Scientist: The target is the dTTP/UTP pyrophosphatase from Wolbachia sp. subsp. Drosophila simulans: MTERSLNNLILASSSKRRIALLKQINIEPGLILPADIDEAPLKKELPKDYSIRMAKSKAEKIQSSNPNYFVLGVDTVVACGRRILLKAENVEQAEKCIRLLSGRRHRVYTSVCLLTPDQSKQHIRTVVTIVKFKRLSEQEIKYYLASEEWKNRAGGCNIQGLAGVFVLFLRGSYSSVIGLPLHETYCLLSNYFNFNLY

The starting design is a 93-residue minibinder: GSKFLSKKDREKIEKIIKKMKKSKDSRVRALANALEYFIDGSASAEFLAFIISFHLNGPEEFKEELFKYISESEAKFLLKKAEERAEEVKKSQ

A model of the two together, with the target as the first chain:
Amino acid sequence: MTERSLNNLILASSSKRRIALLKQINIEPGLILPADIDEAPLKKELPKDYSIRMAKSKAEKIQSSNPNYFVLGVDTVVACGRRILLKAENVEQAEKCIRLLSGRRHRVYTSVCLLTPDQSKQHIRTVVTIVKFKRLSEQEIKYYLASEEWKNRAGGCNIQGLAGVFVLFLRGSYSSVIGLPLHETYCLLSNYFNFNLY
Amino acid sequence: GSKFLSKKDREKIEKIIKKMKKSKDSRVRALANALEYFIDGSASAEFLAFIISFHLNGPEEFKEELFKYISESEAKFLLKKAEERAEEVKKSQ
Repeated sequence: MTERSLNNLILASSSKRRIALLKQINIEPGLILPADIDEAPLKKELPKDYSIRMAKSKAEKIQSSNPNYFVLGVDTVVACGRRILLKAENVEQAEKCIRLLSGRRHRVYTSVCLLTPDQSKQHIRTVVTIVKFKRLSEQEIKYYLASEEWKNRAGGCNIQGLAGVFVLFLRGSYSSVIGLPLHETYCLLSNYFNFNLY
Repeated sequence: GSKFLSKKDREKIEKIIKKMKKSKDSRVRALANALEYFIDGSASAEFLAFIISFHLNGPEEFKEELFKYISESEAKFLLKKAEERAEEVKKSQ
């Protein structure tokens, strides 16, 4: 197996959280190039399938212009049952999402897709995490909405911030809920890159 | 208005709220809104004490943004009042 420099790795995401998570384990991609793709779910598309398709599409979009790079695409989806909770574009959507999540278990799907140069191989991992919120009071909902921490988050939730107090339990991967499953991502990259964690 | 706050303490809190509402940081403005509910007596004092403490002791940027508009002594005053009220509520149960 031939070692590759991380300079030859593109992260197809501008997410500060994903960049920070990779840096936490000493992985700094050579390039960070966000993908601009159509993120509308397909008719009756299940949340897991949607997360996989988005991660793949983001990676494919970036590699089409960068064929000699490894590309890591990532997508995080919040779902209640079969209902996909997209990123809230306004406070009304954020309120609807947080009220739906209040007092309930929901699932967070994060899919990662690693494309090798020229799309010769594709590696996909999906991590599912169950998160349960406490029942939220009106005061808690109003405070959270006014804080605007719901912005740029699937389902309107930032558990690294104040919404972390709402979490009664989390079963799965914390880093996956934040935006990048560290174990699975490390495993995918270690097939092609040599890391020194020491 | 709130009967658990003296007239002087209420006026001091109202002045602090006015300063915080000028913040460009939505988290600081959200705290100001929570303080308004507190002085009206409609807010959980325990939750307010938690929020104030989170701004002081949580992620550094929360504290930095808060202190652009209020002093450390003002923040400690707010926290003290919220904690005192939370304790009063516990004893009444």

How does it sit on the target?

Colleague: The modelling finds no reliable placement for it. All structures and binding effects here are computed, and none has been tested experimentally.

Scientist: One candidate combines Ala34→Leu in the binder's second helix with Ser42→Lys in a loop. Neither old residue has assignable contacts. Does it retain, exceed or fall short of the start's binding?

Colleague: It is predicted to fall short, so the start stays. It also lacks a reliable placement, so contacts cannot explain the loss, and neither change can be blamed alone.

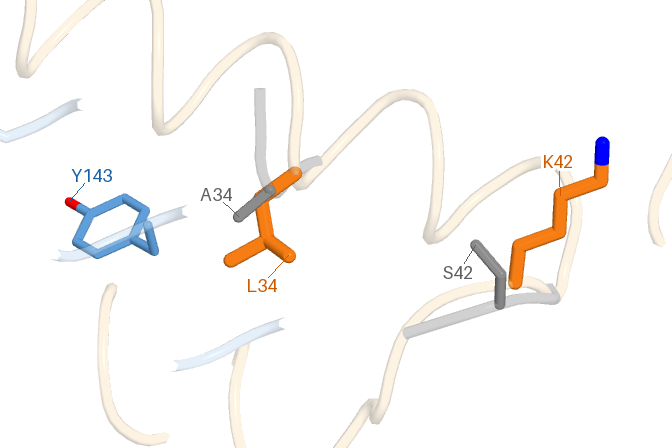
Ala34→Leu and Ser42→Lys are shown with target Tyr143, with old side chains gray, new ones orange and target residues blue. Throughout, dashed lines are the polar contacts of just the one model drawn; the text goes by what most predictions agree on, which may be fewer bonds.

Scientist: Does pairing Ser42→Lys with Phe62→Tyr, in helix 4, make the binder stick better? Again, there are no starting contacts to go on.

Colleague: Yes, predicted binding improves, and both changes carry forward. The binder now has a defined position. Its Lys42 grazes target Gln139, while Tyr62 rests against target Leu162 and hydrogen-bonds to that residue's backbone and to Glu149. The added hydroxyl may help anchor the ring, though this pair does not isolate its effect.

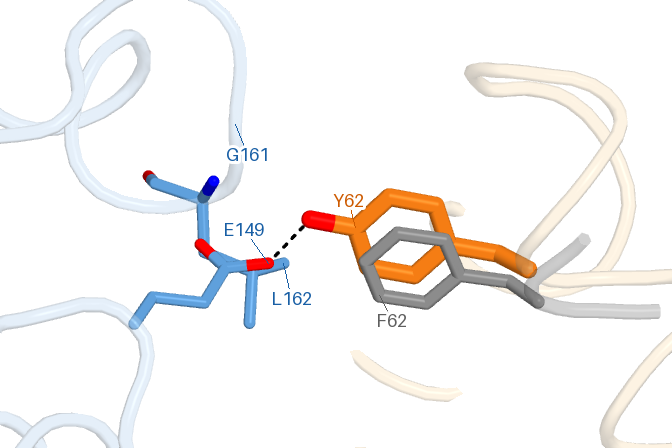
Phe62→Tyr is shown with target Glu149, Gly161 and Leu162.

Scientist: Binder Ala30, in helix 2, nestles against target Tyr143, Ala146 and Ser147. Is Ala30→Leu expected to enhance or reduce affinity?

Colleague: To reduce it greatly, so alanine stays. The binder no longer docks convincingly. A methyl group probably fills the available space, and leucine would push the helices apart.

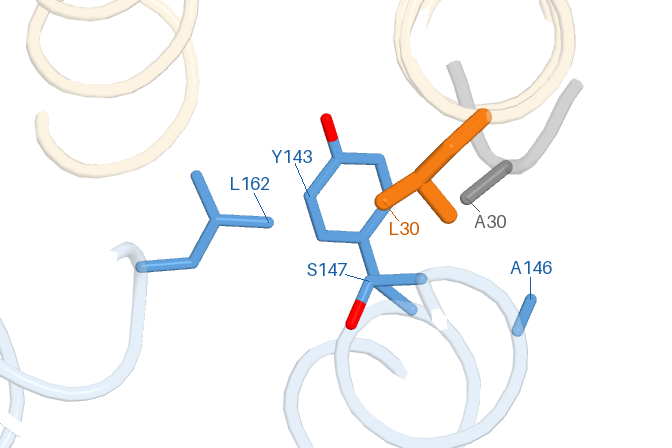
Ala30→Leu is shown with target Tyr143, Ala146, Ser147 and Leu162.

Scientist: In the same helix, Ser26 hydrogen-bonds to the backbone of target Ser147 and lies against Ser147 and Glu148. True or false: Ser26→Tyr binds about as well as the best design so far?

Colleague: False; predicted binding is far worse, and serine stays. No dependable arrangement emerges. Tyrosine also has a hydroxyl, but likely holds it too far out to replace serine's short link.

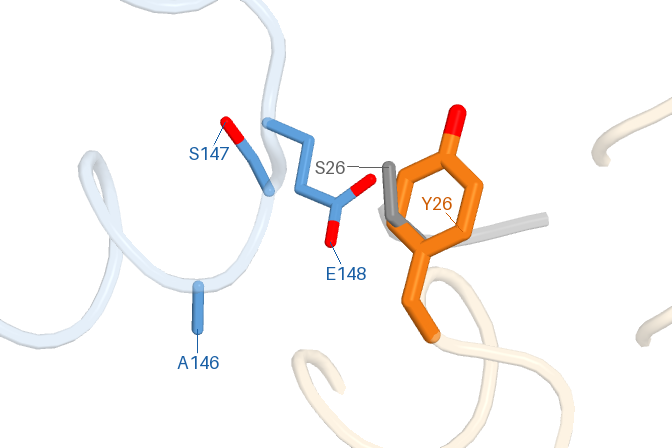
Ser26→Tyr is shown with target Ala146, Ser147 and Glu148.

Scientist: Binder Lys42 and Leu48, the latter in helix 3, both brush target Gln139. Does Lys42→Glu with Leu48→Ala bind more tightly?

Colleague: No, far less tightly in the prediction, and both are dropped. The placement becomes uncertain. Glutamate might be repelled by target Glu140, or alanine might weaken the binder's own packing, but the effects cannot be separated.

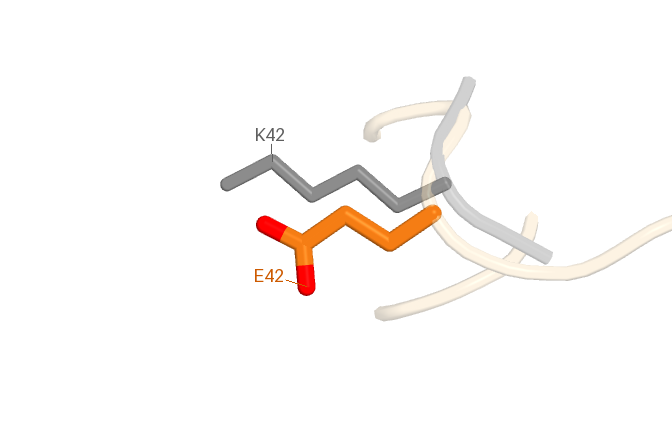
Lys42→Glu is shown with the old binder laid onto the new pose and no target residue close enough to draw.

Scientist: Binder Ala34 only grazes target Tyr143. What does Ala34→Leu alone do to affinity?

Colleague: It raises predicted affinity and is kept. Leucine reaches target Gln139 and Tyr143, plausibly filling space that alanine leaves open, although binder Ser26 loses its packing against Ser147. The same change was in a losing pair earlier, so its benefit may depend on having Tyr62 in the binder.

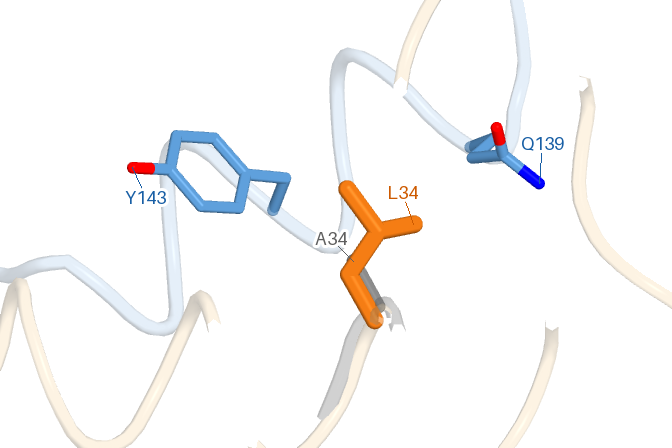
Ala34→Leu is shown with target Gln139 and Tyr143.

Scientist: Binder Tyr62 now hydrogen-bonds to target Glu149. Does Tyr62→Asn retain, exceed or fall short of the binding of the best design so far?

Colleague: It falls short in the modelling, so tyrosine stays. Asparagine makes no lasting contact, probably because it is too short. Binder Tyr37 and Ala43 gain packing against target Gln139, but Arg27, Phe47 and Phe54 lose theirs against target Glu149, Gln139 and Leu162, respectively.

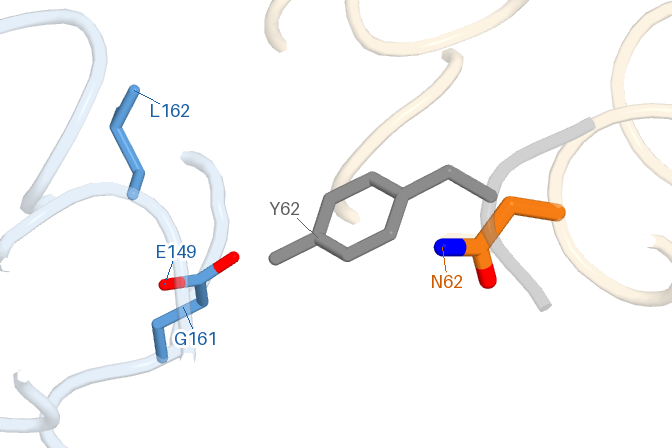
Tyr62→Asn is shown with target Glu149, Gly161 and Leu162.

Scientist: The backbone of binder loop residue Ser44 hydrogen-bonds to target Gln139, and Phe47 in helix 3 lies against Gln139, Glu140 and Tyr143. Do Ser44→His and Phe47→His together improve binding?

Colleague: No, they make predicted binding much worse, and neither is kept. The complex loses its defined arrangement. Replacing a hydrophobic ring with a smaller, polar one is a plausible cause, but the loop change could also contribute.

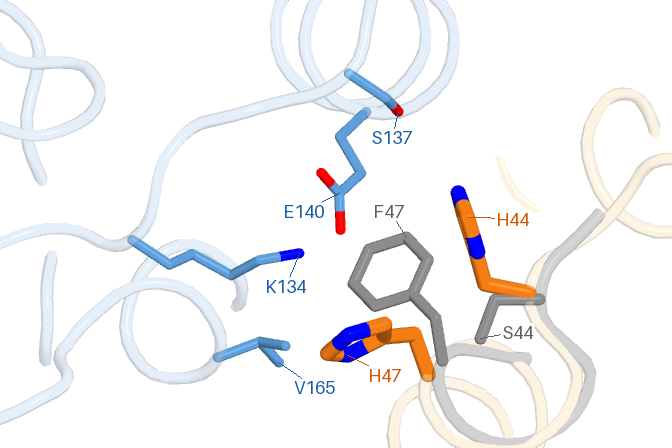
Ser44→His and Phe47→His are shown with target Lys134, Ser137, Glu140 and Val165, with the old binder laid onto the new pose.

Scientist: Binder Asn33, in helix 2, just reaches target Ala146. Should Asn33→Leu enhance or reduce affinity?

Colleague: It is expected to do neither, and is not adopted. Leucine skims target Lys142 and Ala146. Binder Ser26, Arg27 and Tyr37 gain packing against target Ser147, Leu162 and Gln139, respectively, while Phe47 loses Gln139. These shifts apparently add up to little.

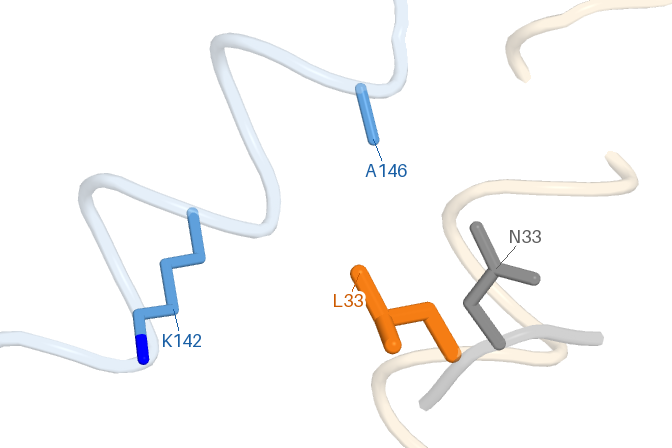
Asn33→Leu is shown with target Lys142 and Ala146.

Scientist: Binder Ala43, in the loop, lightly touches target Gln139. True or false: Ala43→Tyr and the best design so far bind about equally?

Colleague: True, as predicted, so alanine stays. Tyrosine lies against Gln139 and hydrogen-bonds to its backbone, while binder Phe50 loses its packing against target Val165. Gain and loss may cancel.

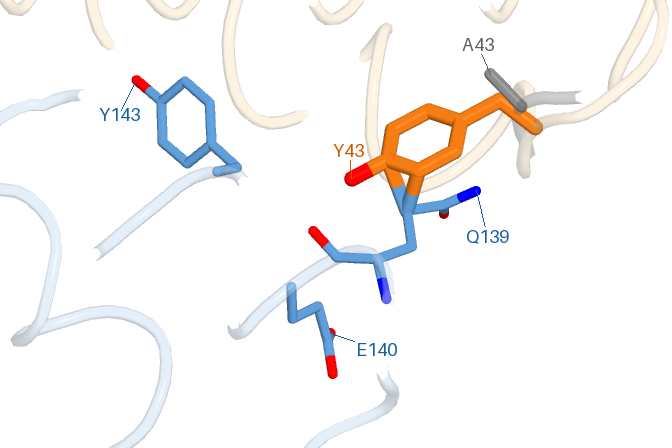
Ala43→Tyr is shown with target Gln139, Glu140 and Tyr143.

Scientist: Binder Ser26 still bonds to the backbone of target Ser147 and rests against Glu148. Does Ser26→Leu bind more tightly?

Colleague: No, it is modelled to bind far less tightly and is dropped. The binder has no settled position. Leucine cannot make the side-chain hydrogen bond and, like tyrosine, is bulky, suggesting that this spot needs something small and polar.

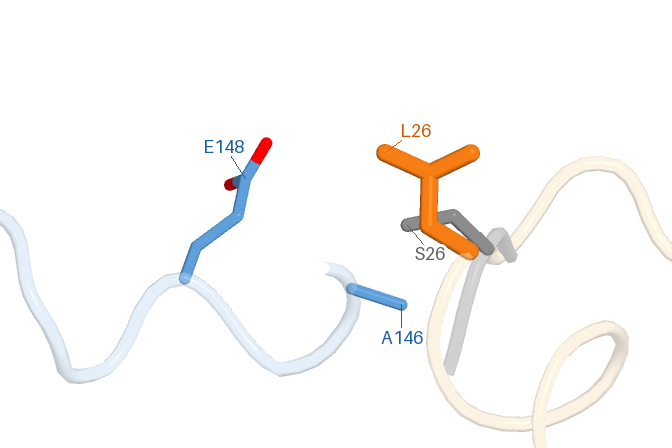
Ser26→Leu is shown with target Ala146 and Glu148, with the old binder laid onto the new pose.

Scientist: Binder Phe50, in helix 3, presses against target Val165. What does Phe50→Ser do to affinity?

Colleague: It raises computed affinity and carries forward. Serine hardly reaches Val165, but binder Arg27 gains packing against target Leu162, and Phe47 trades target Gln139 for Phe166. Removing the large ring may let the neighbouring surfaces fit together better.

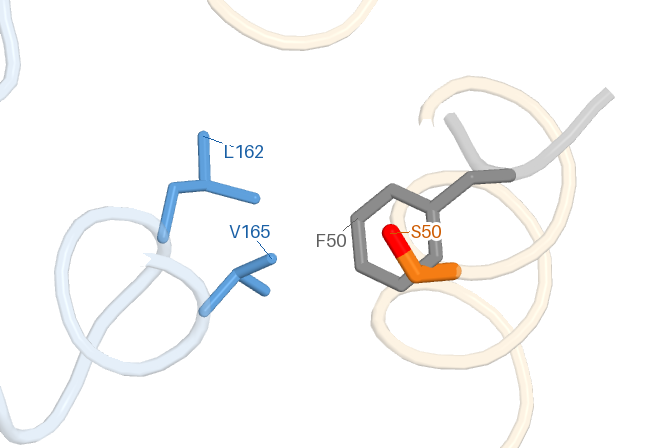
Phe50→Ser is shown with target Leu162 and Val165.

Scientist: Binder Ala30 remains against target Tyr143, Ala146 and Ser147. Does Ala30→Trp retain, exceed or fall short of the current binding?

Colleague: It is predicted to fall far short, so alanine stays. There is no trustworthy docking. With both leucine and tryptophan doing badly, lack of room is the likely explanation.

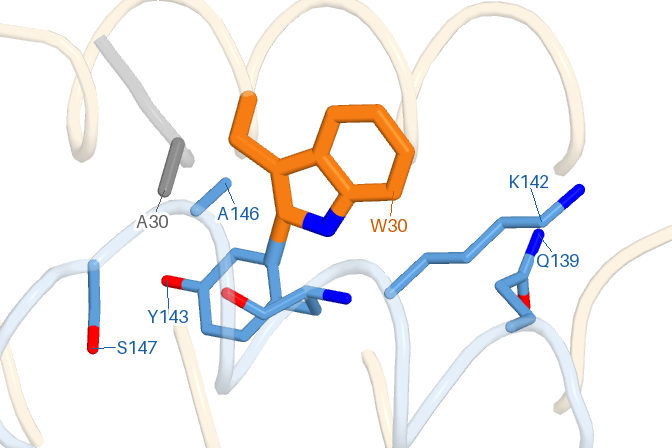
Ala30→Trp is shown with target Gln139, Lys142, Tyr143, Ala146 and Ser147.

Scientist: Gly1, at the binder's amino terminus, has no stable contact with the target. Does Gly1→Ser make it stick better?

Colleague: Yes, predicted binding improves slightly, and the change is kept. Serine has no stable contact either, so the interface does not explain the gain.

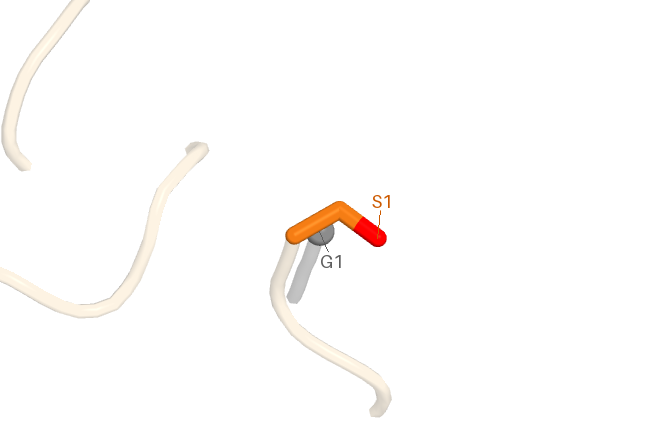
Gly1→Ser is shown with no target residue close enough to draw.

Scientist: Binder Arg27, in helix 2, lies against target Ser147, Glu149 and Leu162 and forms a salt bridge with Glu149. Is Arg27→Lys expected to enhance or reduce affinity?

Colleague: Neither is expected, so arginine stays. Lysine keeps the packing against Glu149 and Leu162 without the salt bridge. Binder Tyr37 gains target Lys142, while Leu34 loses Gln139. A long, positive side chain may matter more here than that particular bridge.

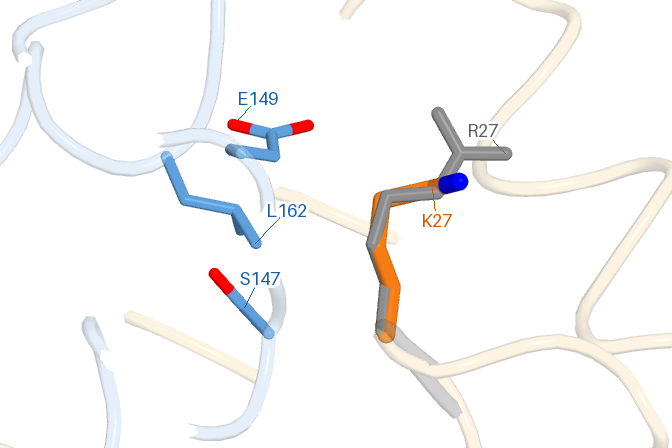
Arg27→Lys is shown with target Ser147, Glu149 and Leu162.

Scientist: Binder His55, in helix 3, only skims target Tyr143 and Leu162. True or false: His55→Lys leaves binding about equal?

Colleague: False; computed binding is far worse, and histidine stays. The binder cannot be placed reliably. Such light contacts do not explain so large a loss, though a charged amine may be costly beside those largely hydrophobic side chains.

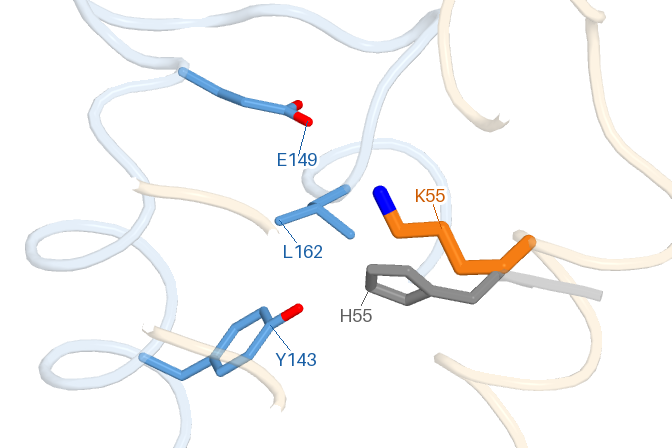
His55→Lys is shown with target Tyr143, Glu149 and Leu162.

Scientist: In the best design so far, Asn33 has no lasting target contact. Does Asn33→Leu bind more tightly in this setting?

Colleague: Yes, it is predicted to, and it is kept. Leucine brushes target Lys142, Tyr143 and Ala146. Binder Tyr37 and Lys42 gain packing against target Gln139, while Leu34 loses it, and the backbones of Lys42 and Ser44 lose their hydrogen bonds to it. That mixed exchange offers no clear explanation. The change was neutral before Phe50→Ser and Gly1→Ser, so its value seems to depend on the rest of the binder.

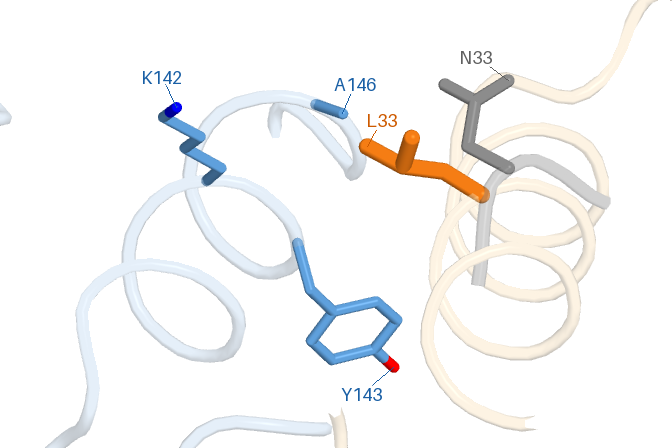
Asn33→Leu is shown with target Lys142, Tyr143 and Ala146.

Scientist: Which design ranks best overall?

Colleague: The one carrying Gly1→Ser, Asn33→Leu, Ala34→Leu, Ser42→Lys, Phe50→Ser and Phe62→Tyr. It has a confidently modelled interface and is predicted to bind far better than the start: SSKFLSKKDREKIEKIIKKMKKSKDSRVRALALLLEYFIDGKASAEFLASIISFHLNGPEEYKEELFKYISESEAKFLLKKAEERAEEVKKSQ

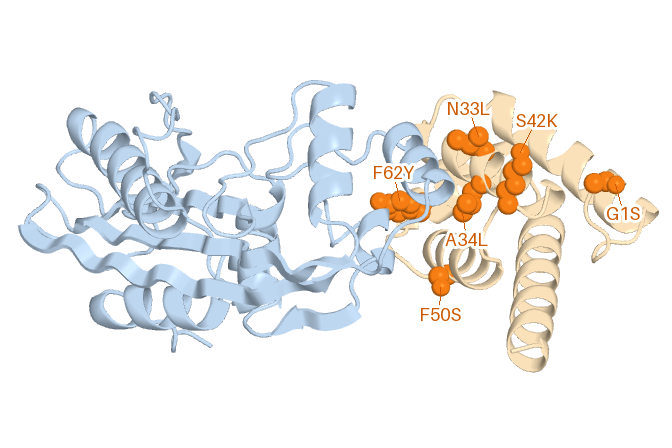
The final complex is shown with the target pale blue, the binder pale orange and side chains that differ from the start as orange spheres.

Scientist: What does this target want from a binder?

Colleague: The predictions favor hydrophobic cover over target Tyr143, Leu162, Val165 and Phe166. Binder Leu34, Phe47 and Ile51 gather around Tyr143, with Phe47 and Ile51 also reaching Val165 and Phe47 reaching Phe166. Binder Phe54 covers target Gly161 and Leu162, while Tyr37 and Lys42 lie against Gln139.

They also favor small residues where helix 2 comes close: alanine at 30, and serine at 26 to bond to the backbone of target Ser147. Target Glu149 and Leu162 suit longer side chains, with a hydrogen-bonding tyrosine at binder position 62 and arginine or lysine at 27. Serine does better than phenylalanine at 50, and leucine at 33 can help, depending on context.

The predictions argue against bulk at 26 or 30, asparagine at 62 and lysine at 55. They also disfavor two pairs: histidines at 44 and 47, and glutamate at 42 with alanine at 48.